Client: A phenylalanine in a loop marks the site I am asking about, on a Drosophila galectin, or possibly one domain of it. The binder is a nanobody.

The target sequence is: MSDVKYVVVLPTNPEYDRVTEVAIRGTLLQEPQQFSINFVNSPSCTDNITYHFKVNIPSQKIIQNYKSDGEWSASEQQTVLNIFDGKSDSNKSKNLGNINGGLDAANNYSFTEAAFSLEFKLDYENSSIRVHQRRGKGANYVTEYETFFSLSEIQSIQVWGDIKKINQFSLNYD

The starting nanobody is: QVQLVESGGGLVQAGGSLRLSCAASGSISNAIAAGWYRQAPGKQRELVAAIDRGGNTRYADSVKGRFTLSRDNAKNTVYLQMNSLKPEDTAVYYCNVRIGGSYWGQGTQVTVSS

This is the structural model for those sequences.
């Protein structure tokens, strides 16, 4: 069972209020195991989820899937969170920002809190969502997901898991 | 680049049947999703039926049991068999295929008269 921490209900007519970007900055609980950002096809019911983006913090893996009629698809995708040497966007990242999940060892392992800053760019033409991790004035490519559902079916965005608080939540519209 | 051509729409009395076809200009067997959406005037476009890469099909609740989606990979064609049609099914029906991009047909009108 997912521990829902934050819900944003989008406008009721997505064709006229088309969200193009979601930016979320949050603080994790101590010793966090996982959290997820969910692009849900209903204001509250989670039987249909266009995009489930989950971070497994100990393994530093990204798990991506969709849910239809109450069932997770058999096409789950996993990728490694690779901030410094991974799959960069074609635009070079110019920042040296923190990575999620403890790879920033500048201080030590006894940090009491960890933070995340994620951007989700919705590409309606290609039915895909591209994810970047925000650092300073720039952002590093994290992953991209081609969705089974049309992006127009997204009606709410929910944050689940080991979240202490959401510090910032922003929506851009075209 | 995939071109999609819908056919099979038209006028039908309530309780009747229609079969929509969507012919693709290239292979659709590896599409992430292929299927049909519909839009009635003044309403949001909604999913009618779709098939994912794994072969699983999904239907809108309003059409379950009445509509059947099928795919013929040899002909690069997606079919929507629509039975027991209701006036509420009146809409423009759009074929949609997602394969390295999202491609849409121009739509075919289905009108169900009472």
């Amino acid at each position: 069972m997912s521990d829902v921490k934050y819900v944003v209900v989008l406008p009721t007519n997505p064709e006229y209020d088309r969200v193009t970007e979601v930016a979320i900055r949050g603080t994790l609980l101590q010793e966090p195991q996982q959290f997820s950002i969910n692009f849900v096809n209903s204001p509250s019911c989670t039987d249909n989820i266009t995009y489930h983006f989950k971070v497994n913090i100990p393994s530093q893996k990204i798990i991506q899937n969709y849910k239809s009629d109450g069932e997770w698809s058999a096409s789950e995708q996993q990728t490694v969170l690779n901030i410094f040497d991974g799959k960069s966007d074609s635009n070079k990242s110019k920042n040296l920002g923190n990575i999620n999940g403890g790879l920033d060892a500048a201080n030590n392992y006894s940090f009491t809190e960890a933070a995340f800053s994620l951007e989700f760019k919705l590409d309606y033409e290609n039915s895909s969502i591209r994810v970047h991790q925000r650092r300073g004035k720039g952002a590093n490519y994290v992953t991209e997901y081609e969705t089974f559902f049309s992006l127009s079916e997204i009606q709410s965005i929910q944050v689940w898991g080991d979240i202490k608080k959401i510090n910032q939540f922003s929506l851009n519209y075209d | 680049q995939v071109q999609l051509v819908e056919s099979g729409g038209g006028l039908v009395q309530a309780g009747g049947s229609l079969r929509l076809s969507c012919a693709a200009s290239g292979s659709i067997s590896n599409a992430i999703a292929a299927g049909w959406y519909r839009q009635a005037p003044g309403k949001q476009r909604e999913l009618v039926a779709a098939i994912d890469r794994g072969g699983n099909t999904r239907y809108a609740d309003s059409v379950k049991g009445r509509f059947t989606l099928s795919r013929d990979n040899a002909k690069n064609t997606v079919y929507l068999q629509m039975n027991s049609l209701k006036p509420e099914d009146t809409a423009v029906y759009y074929c949609n295929v997602r394969i390295g991009g999202s491609y849409w047909g121009q739509g075919t009108q289905v009108t169900v008269s009472s």

Consultant: That is target F148, numbering each chain sequentially, with no antibody scheme. Every structure and outcome here is a computed view of the interface, not a laboratory measurement.

Client: The first trial is I32V, in the binder's CDR1. What happens?

Consultant: The starting design has no reliable placement, so I32 has no contacts to describe. The variant is predicted to bind better and becomes the incumbent, the design that subsequent substitutions build on. V32 rests against target E146, suggesting that the shorter side chain fits more easily.

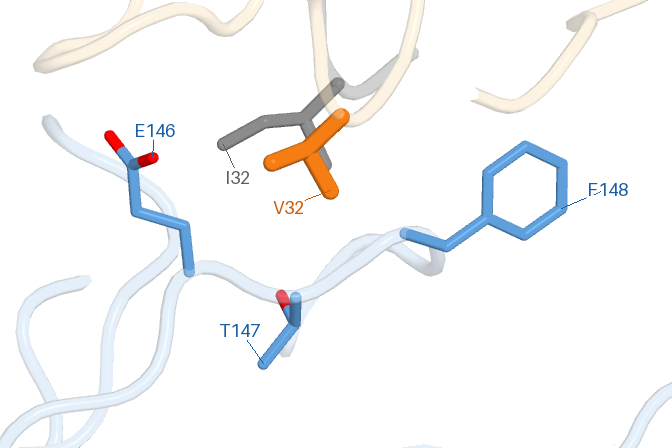
I32V, with the old side chain gray, the new one orange, and target E146, T147 and F148 blue. Dashes in these pictures mark polar contacts in a single prediction; a bond that most other predictions lack is treated as absent in the text.

Client: And I51Y, in CDR2?

Consultant: I51 only grazes target F148. Predicted binding is worse, and the nanobody loses its defined placement. The aromatic ring may be too bulky, though so faint a contact explains little.

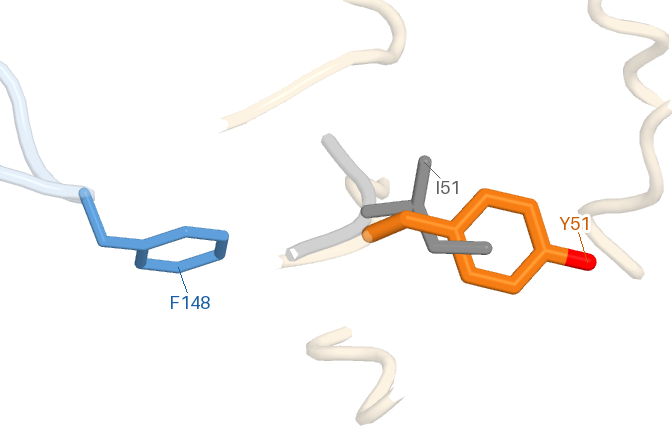
I51Y beside target F148.

Client: What about A33I, in CDR1?

Consultant: A33 lies against target F148. This variant is predicted to bind far worse. It cannot be placed reliably, probably because only a small side chain fits so close to the ring.

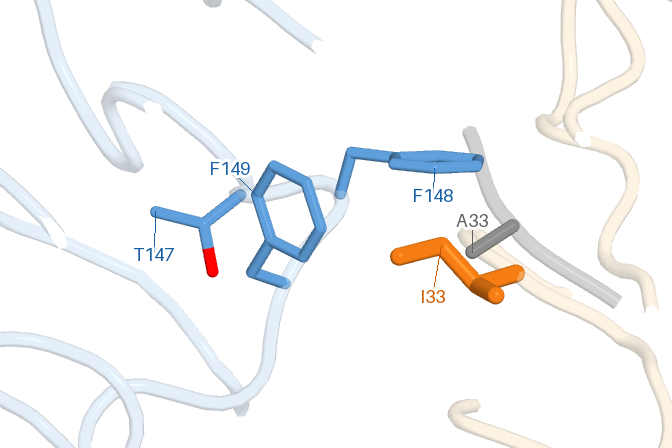
A33I with target T147, F148 and F149.

Client: How does S102N, in CDR3, fare?

Consultant: S102 sits against target N126. The substitution is predicted to improve binding and is kept. N102 retains that contact and hydrogen-bonds to the backbone of target E125, which its longer amide side chain presumably reaches more easily.

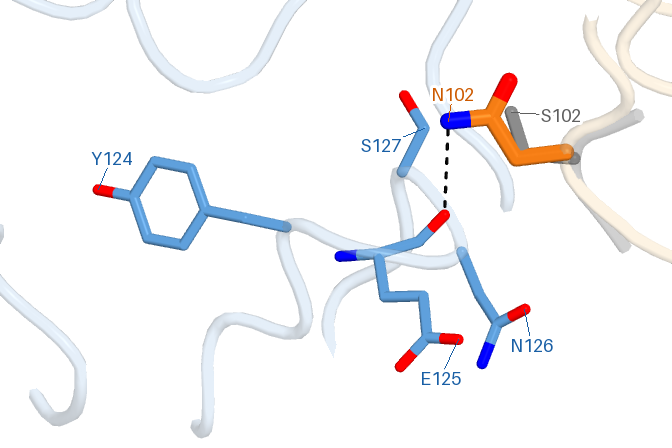
S102N with target Y124, E125, N126 and S127.

Client: What does R98F do in the same loop?

Consultant: R98 leans on target S127 and hydrogen-bonds to it, and also to the backbone of T147, F148 and F149. With phenylalanine, the design is expected to bind far worse. No dependable pose remains, likely because a phenyl ring cannot donate those hydrogen bonds.

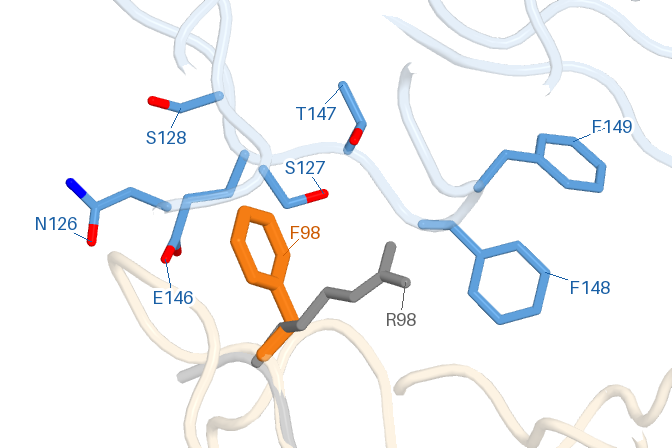
R98F laid onto the incumbent's pose, near target S127 and E146 through F149.

Client: And N56L, in CDR2?

Consultant: N56 just brushes target F148. The variant is predicted to bind better, so L56 joins V32 and N102 in the incumbent. Leucine only skims target S68 and F148, and those contacts do not explain the gain.

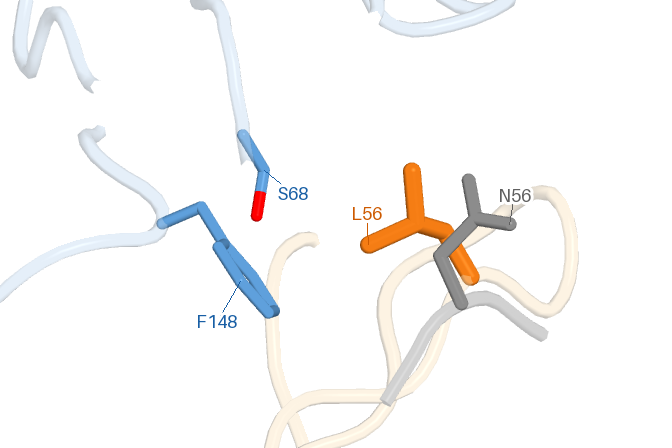
N56L with target S68 and F148.

Client: What if binder position 32 changes again, with V32R?

Consultant: V32 rests on target E146. Modelled binding is far worse, with no trustworthy placement. Although arginine could in principle pair with the glutamate, it seems too long for this space.

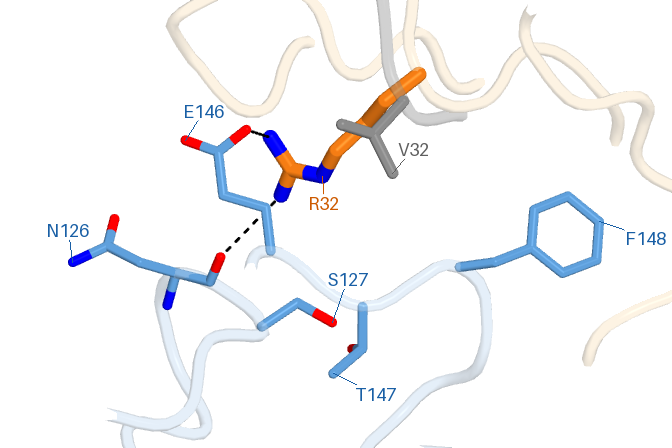
V32R with target N126, S127, E146, T147 and F148.

Client: How about I51K?

Consultant: I51 still has only its glancing contact with target F148. The lysine version is predicted to bind worse. K51 grazes the same ring, while binder R58 gains a hydrogen bond to target N48 and a salt bridge with D69. The contacts do not account for the loss; perhaps the nanobody's own fold prefers a medium-sized aliphatic residue here.

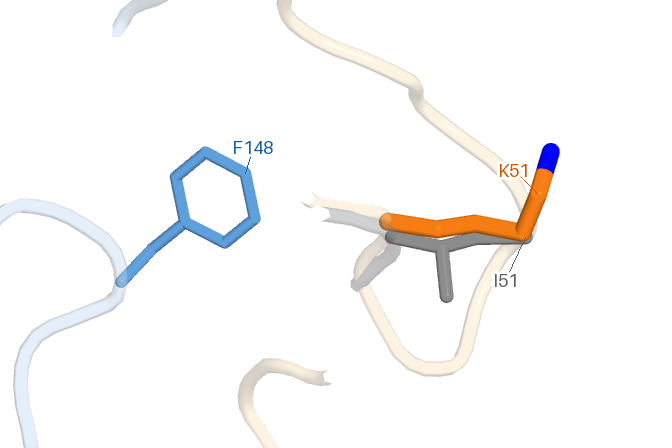
I51K beside target F148.

Client: The next trial combines D52E, R58K and R98W. What results?

Consultant: In CDR2, D52 hydrogen-bonds to target Y66 and lies against Y66 and F148, while R58 lines target F148 and F149 and forms a salt bridge with E153. R98 holds target S127 and the loop backbone. The combination is predicted to bind far worse and has no settled pose. Losing arginine's hydrogen bonds at 98 is a plausible cause, given R98F, but the other substitutions may contribute.

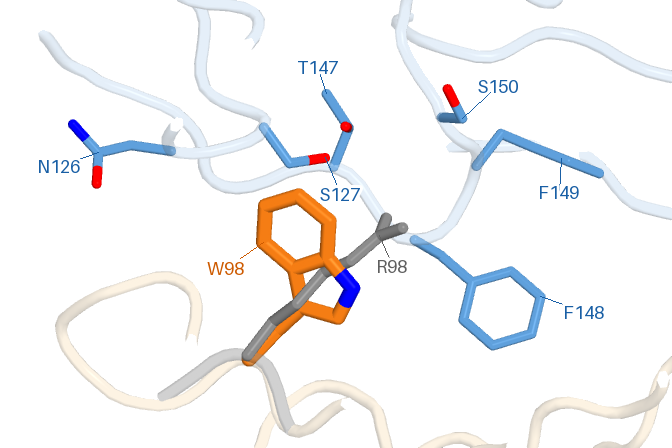
R98W laid onto the incumbent's pose, near target N126, S127 and T147 through S150.

Client: And A50I with R53N, both in CDR2?

Consultant: A50 sits against target F148, and R53 lightly touches target S75. Together the substitutions are predicted to weaken binding. I50 still meets F148, N53 hydrogen-bonds to S75, binder V32 reaches F148, and R58 gains target N48 and D69. However, R98 loses its close fit against target S127 and its bond to the T147 backbone. Extra bulk at 50 may shift the nanobody, though neither substitution is tested alone.

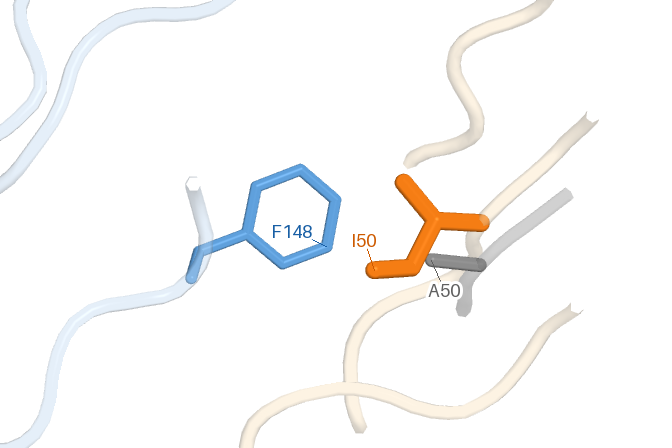
A50I beside target F148.

Client: What about A33Y with R98Q?

Consultant: A33 adjoins target F148, and R98 bonds to target S127 and the backbone from T147 to F149. This design is predicted to bind far worse, and its placement is uncertain. Either could be responsible: tyrosine may crowd the ring, and glutamine lacks arginine's reach and charge.

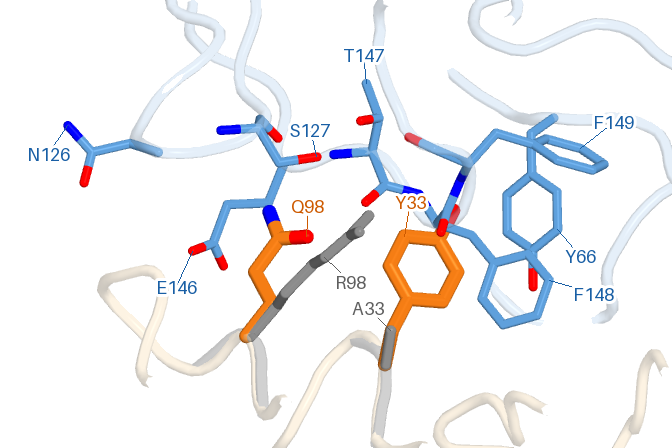
R98Q and A33Y laid onto the incumbent's pose, near target Y66, S127 and E146 through F149.

Client: How does G54R, in CDR2, do?

Consultant: G54 makes only slight contact with target S75. Predicted binding is worse, so the incumbent stands. R54 settles against target A74, but a long, positive side chain apparently suits this loop poorly.

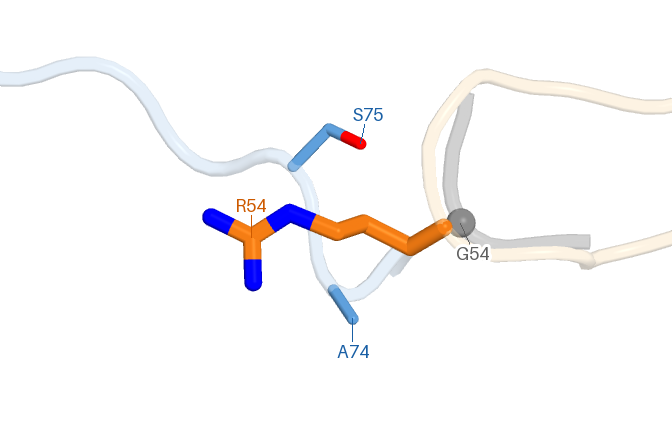
G54R with target A74 and S75.

Client: And G54D together with R98K?

Consultant: G54 again grazes target S75, and R98 has its bonds to target S127 and the loop backbone. The pair is predicted to bind better, and both are carried forward. D54 rests on target A74 and hydrogen-bonds to the side chain and backbone of S75. K98 keeps arginine's partners, as a long, positive donor can. Binder V32 adds target F148, and R58 trades target E153 for N48 and D69. The S75 bonds may help, but the credit cannot be divided.

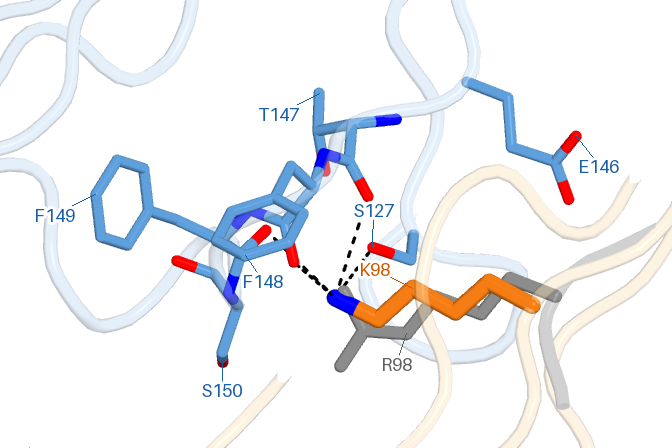
R98K with target S127 and E146 through S150.

Client: What does V32F do?

Consultant: V32 now nestles against target E146 and F148. The variant is expected to bind far worse and has no reliable pose. As with arginine, the likely problem is size.

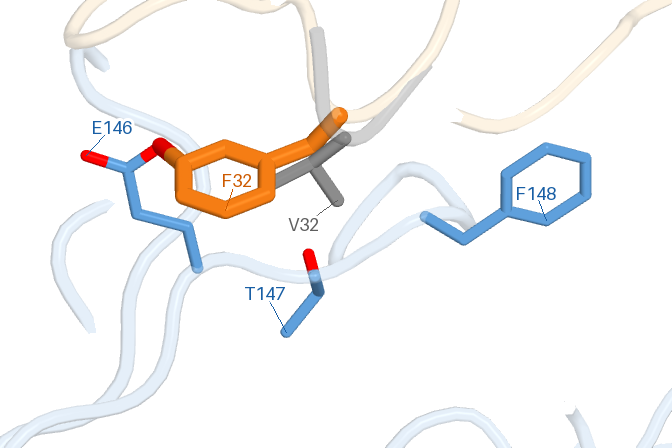
V32F with target E146, T147 and F148.

Client: What about I51W, L56F and G100N together?

Consultant: I51 skims target F148, L56 now lies against target Y66, and G100 in CDR3 hydrogen-bonds through its backbone to target E146. Computed binding is far worse. W51 still skims F148, N100 keeps the backbone bond, and binder D54 gains a bond to the backbone of target A74, but F56 leaves Y66 and merely brushes target E71. That lost packing or the added bulk could be responsible; no substitution is isolated.

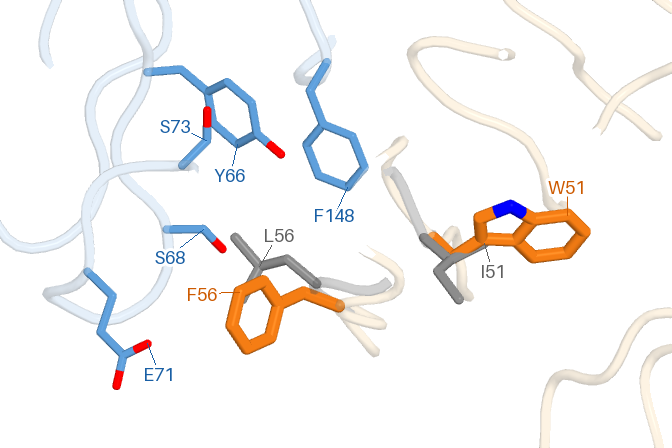
L56F and I51W with target Y66, S68, E71, S73 and F148.

Client: And V32T, I51L and D54S?

Consultant: V32 contacts target E146 and F148, I51 grazes F148, and D54 rests on target A74 and bonds to S75. This design is predicted to bind better and becomes the incumbent. T32 hydrogen-bonds to E146 and fits against E146, T147 and F148, while binder K98 also meets E146. L51 remains marginal, and S54 only brushes A74 and S75. Threonine may help by offering a hydroxyl at valine's size, though the substitutions come together. The aspartate's bonds to S75 appear dispensable in this combination.

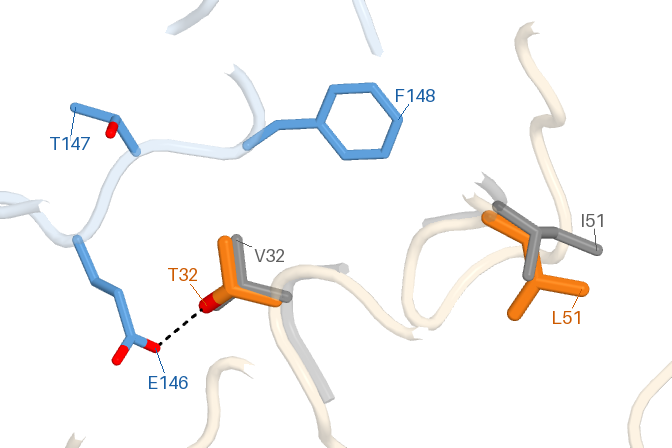
V32T and I51L with target E146, T147 and F148.

Client: Which design is best overall?

Consultant: That last one, carrying I32T, I51L, G54S, N56L, R98K and S102N. It is predicted to bind far better than the start, with a confidently modelled interface.

Its sequence is: QVQLVESGGGLVQAGGSLRLSCAASGSISNATAAGWYRQAPGKQRELVAALDRSGLTRYADSVKGRFTLSRDNAKNTVYLQMNSLKPEDTAVYYCNVKIGGNYWGQGTQVTVSS

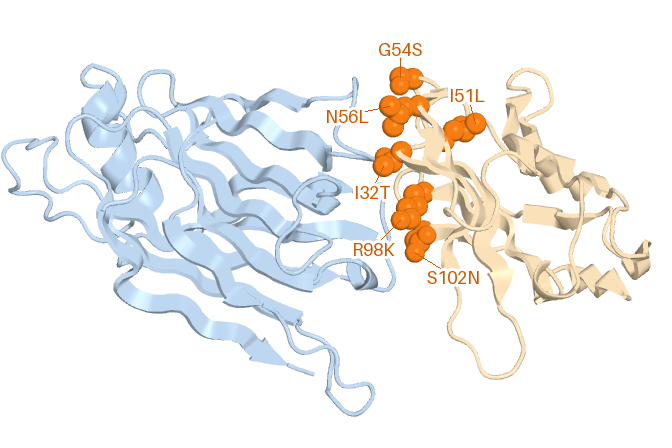
The final complex, with the target pale blue, the binder pale orange, and side chains that differ from the start as orange spheres.

Client: So what does this target want from a binder?

Consultant: The predictions favor a close fit around target F148, supplied by binder T32, A33, A50, D52 and R58. That means alanine at 33 and probably at 50, and a compact residue at 32, where threonine can also bond to target E146. D52 bonds to target Y66, and R58 to N48 and D69, although those R58 contacts also appear in losing variants.

In CDR3, they favor a long, positive donor at 98, lysine or arginine, for target S127 and the backbone from T147 to F149. The backbones of binder G100 and G101 hold target E146, and asparagine at 102 reaches the backbone of target E125. In CDR2, they favor leucine at 56, leucine or isoleucine at 51, and a small residue at 54.

The things to avoid are bulk at binder positions 32 and 33, aromatic residues or lysine at 51, arginine at 54, and uncharged replacements at 98.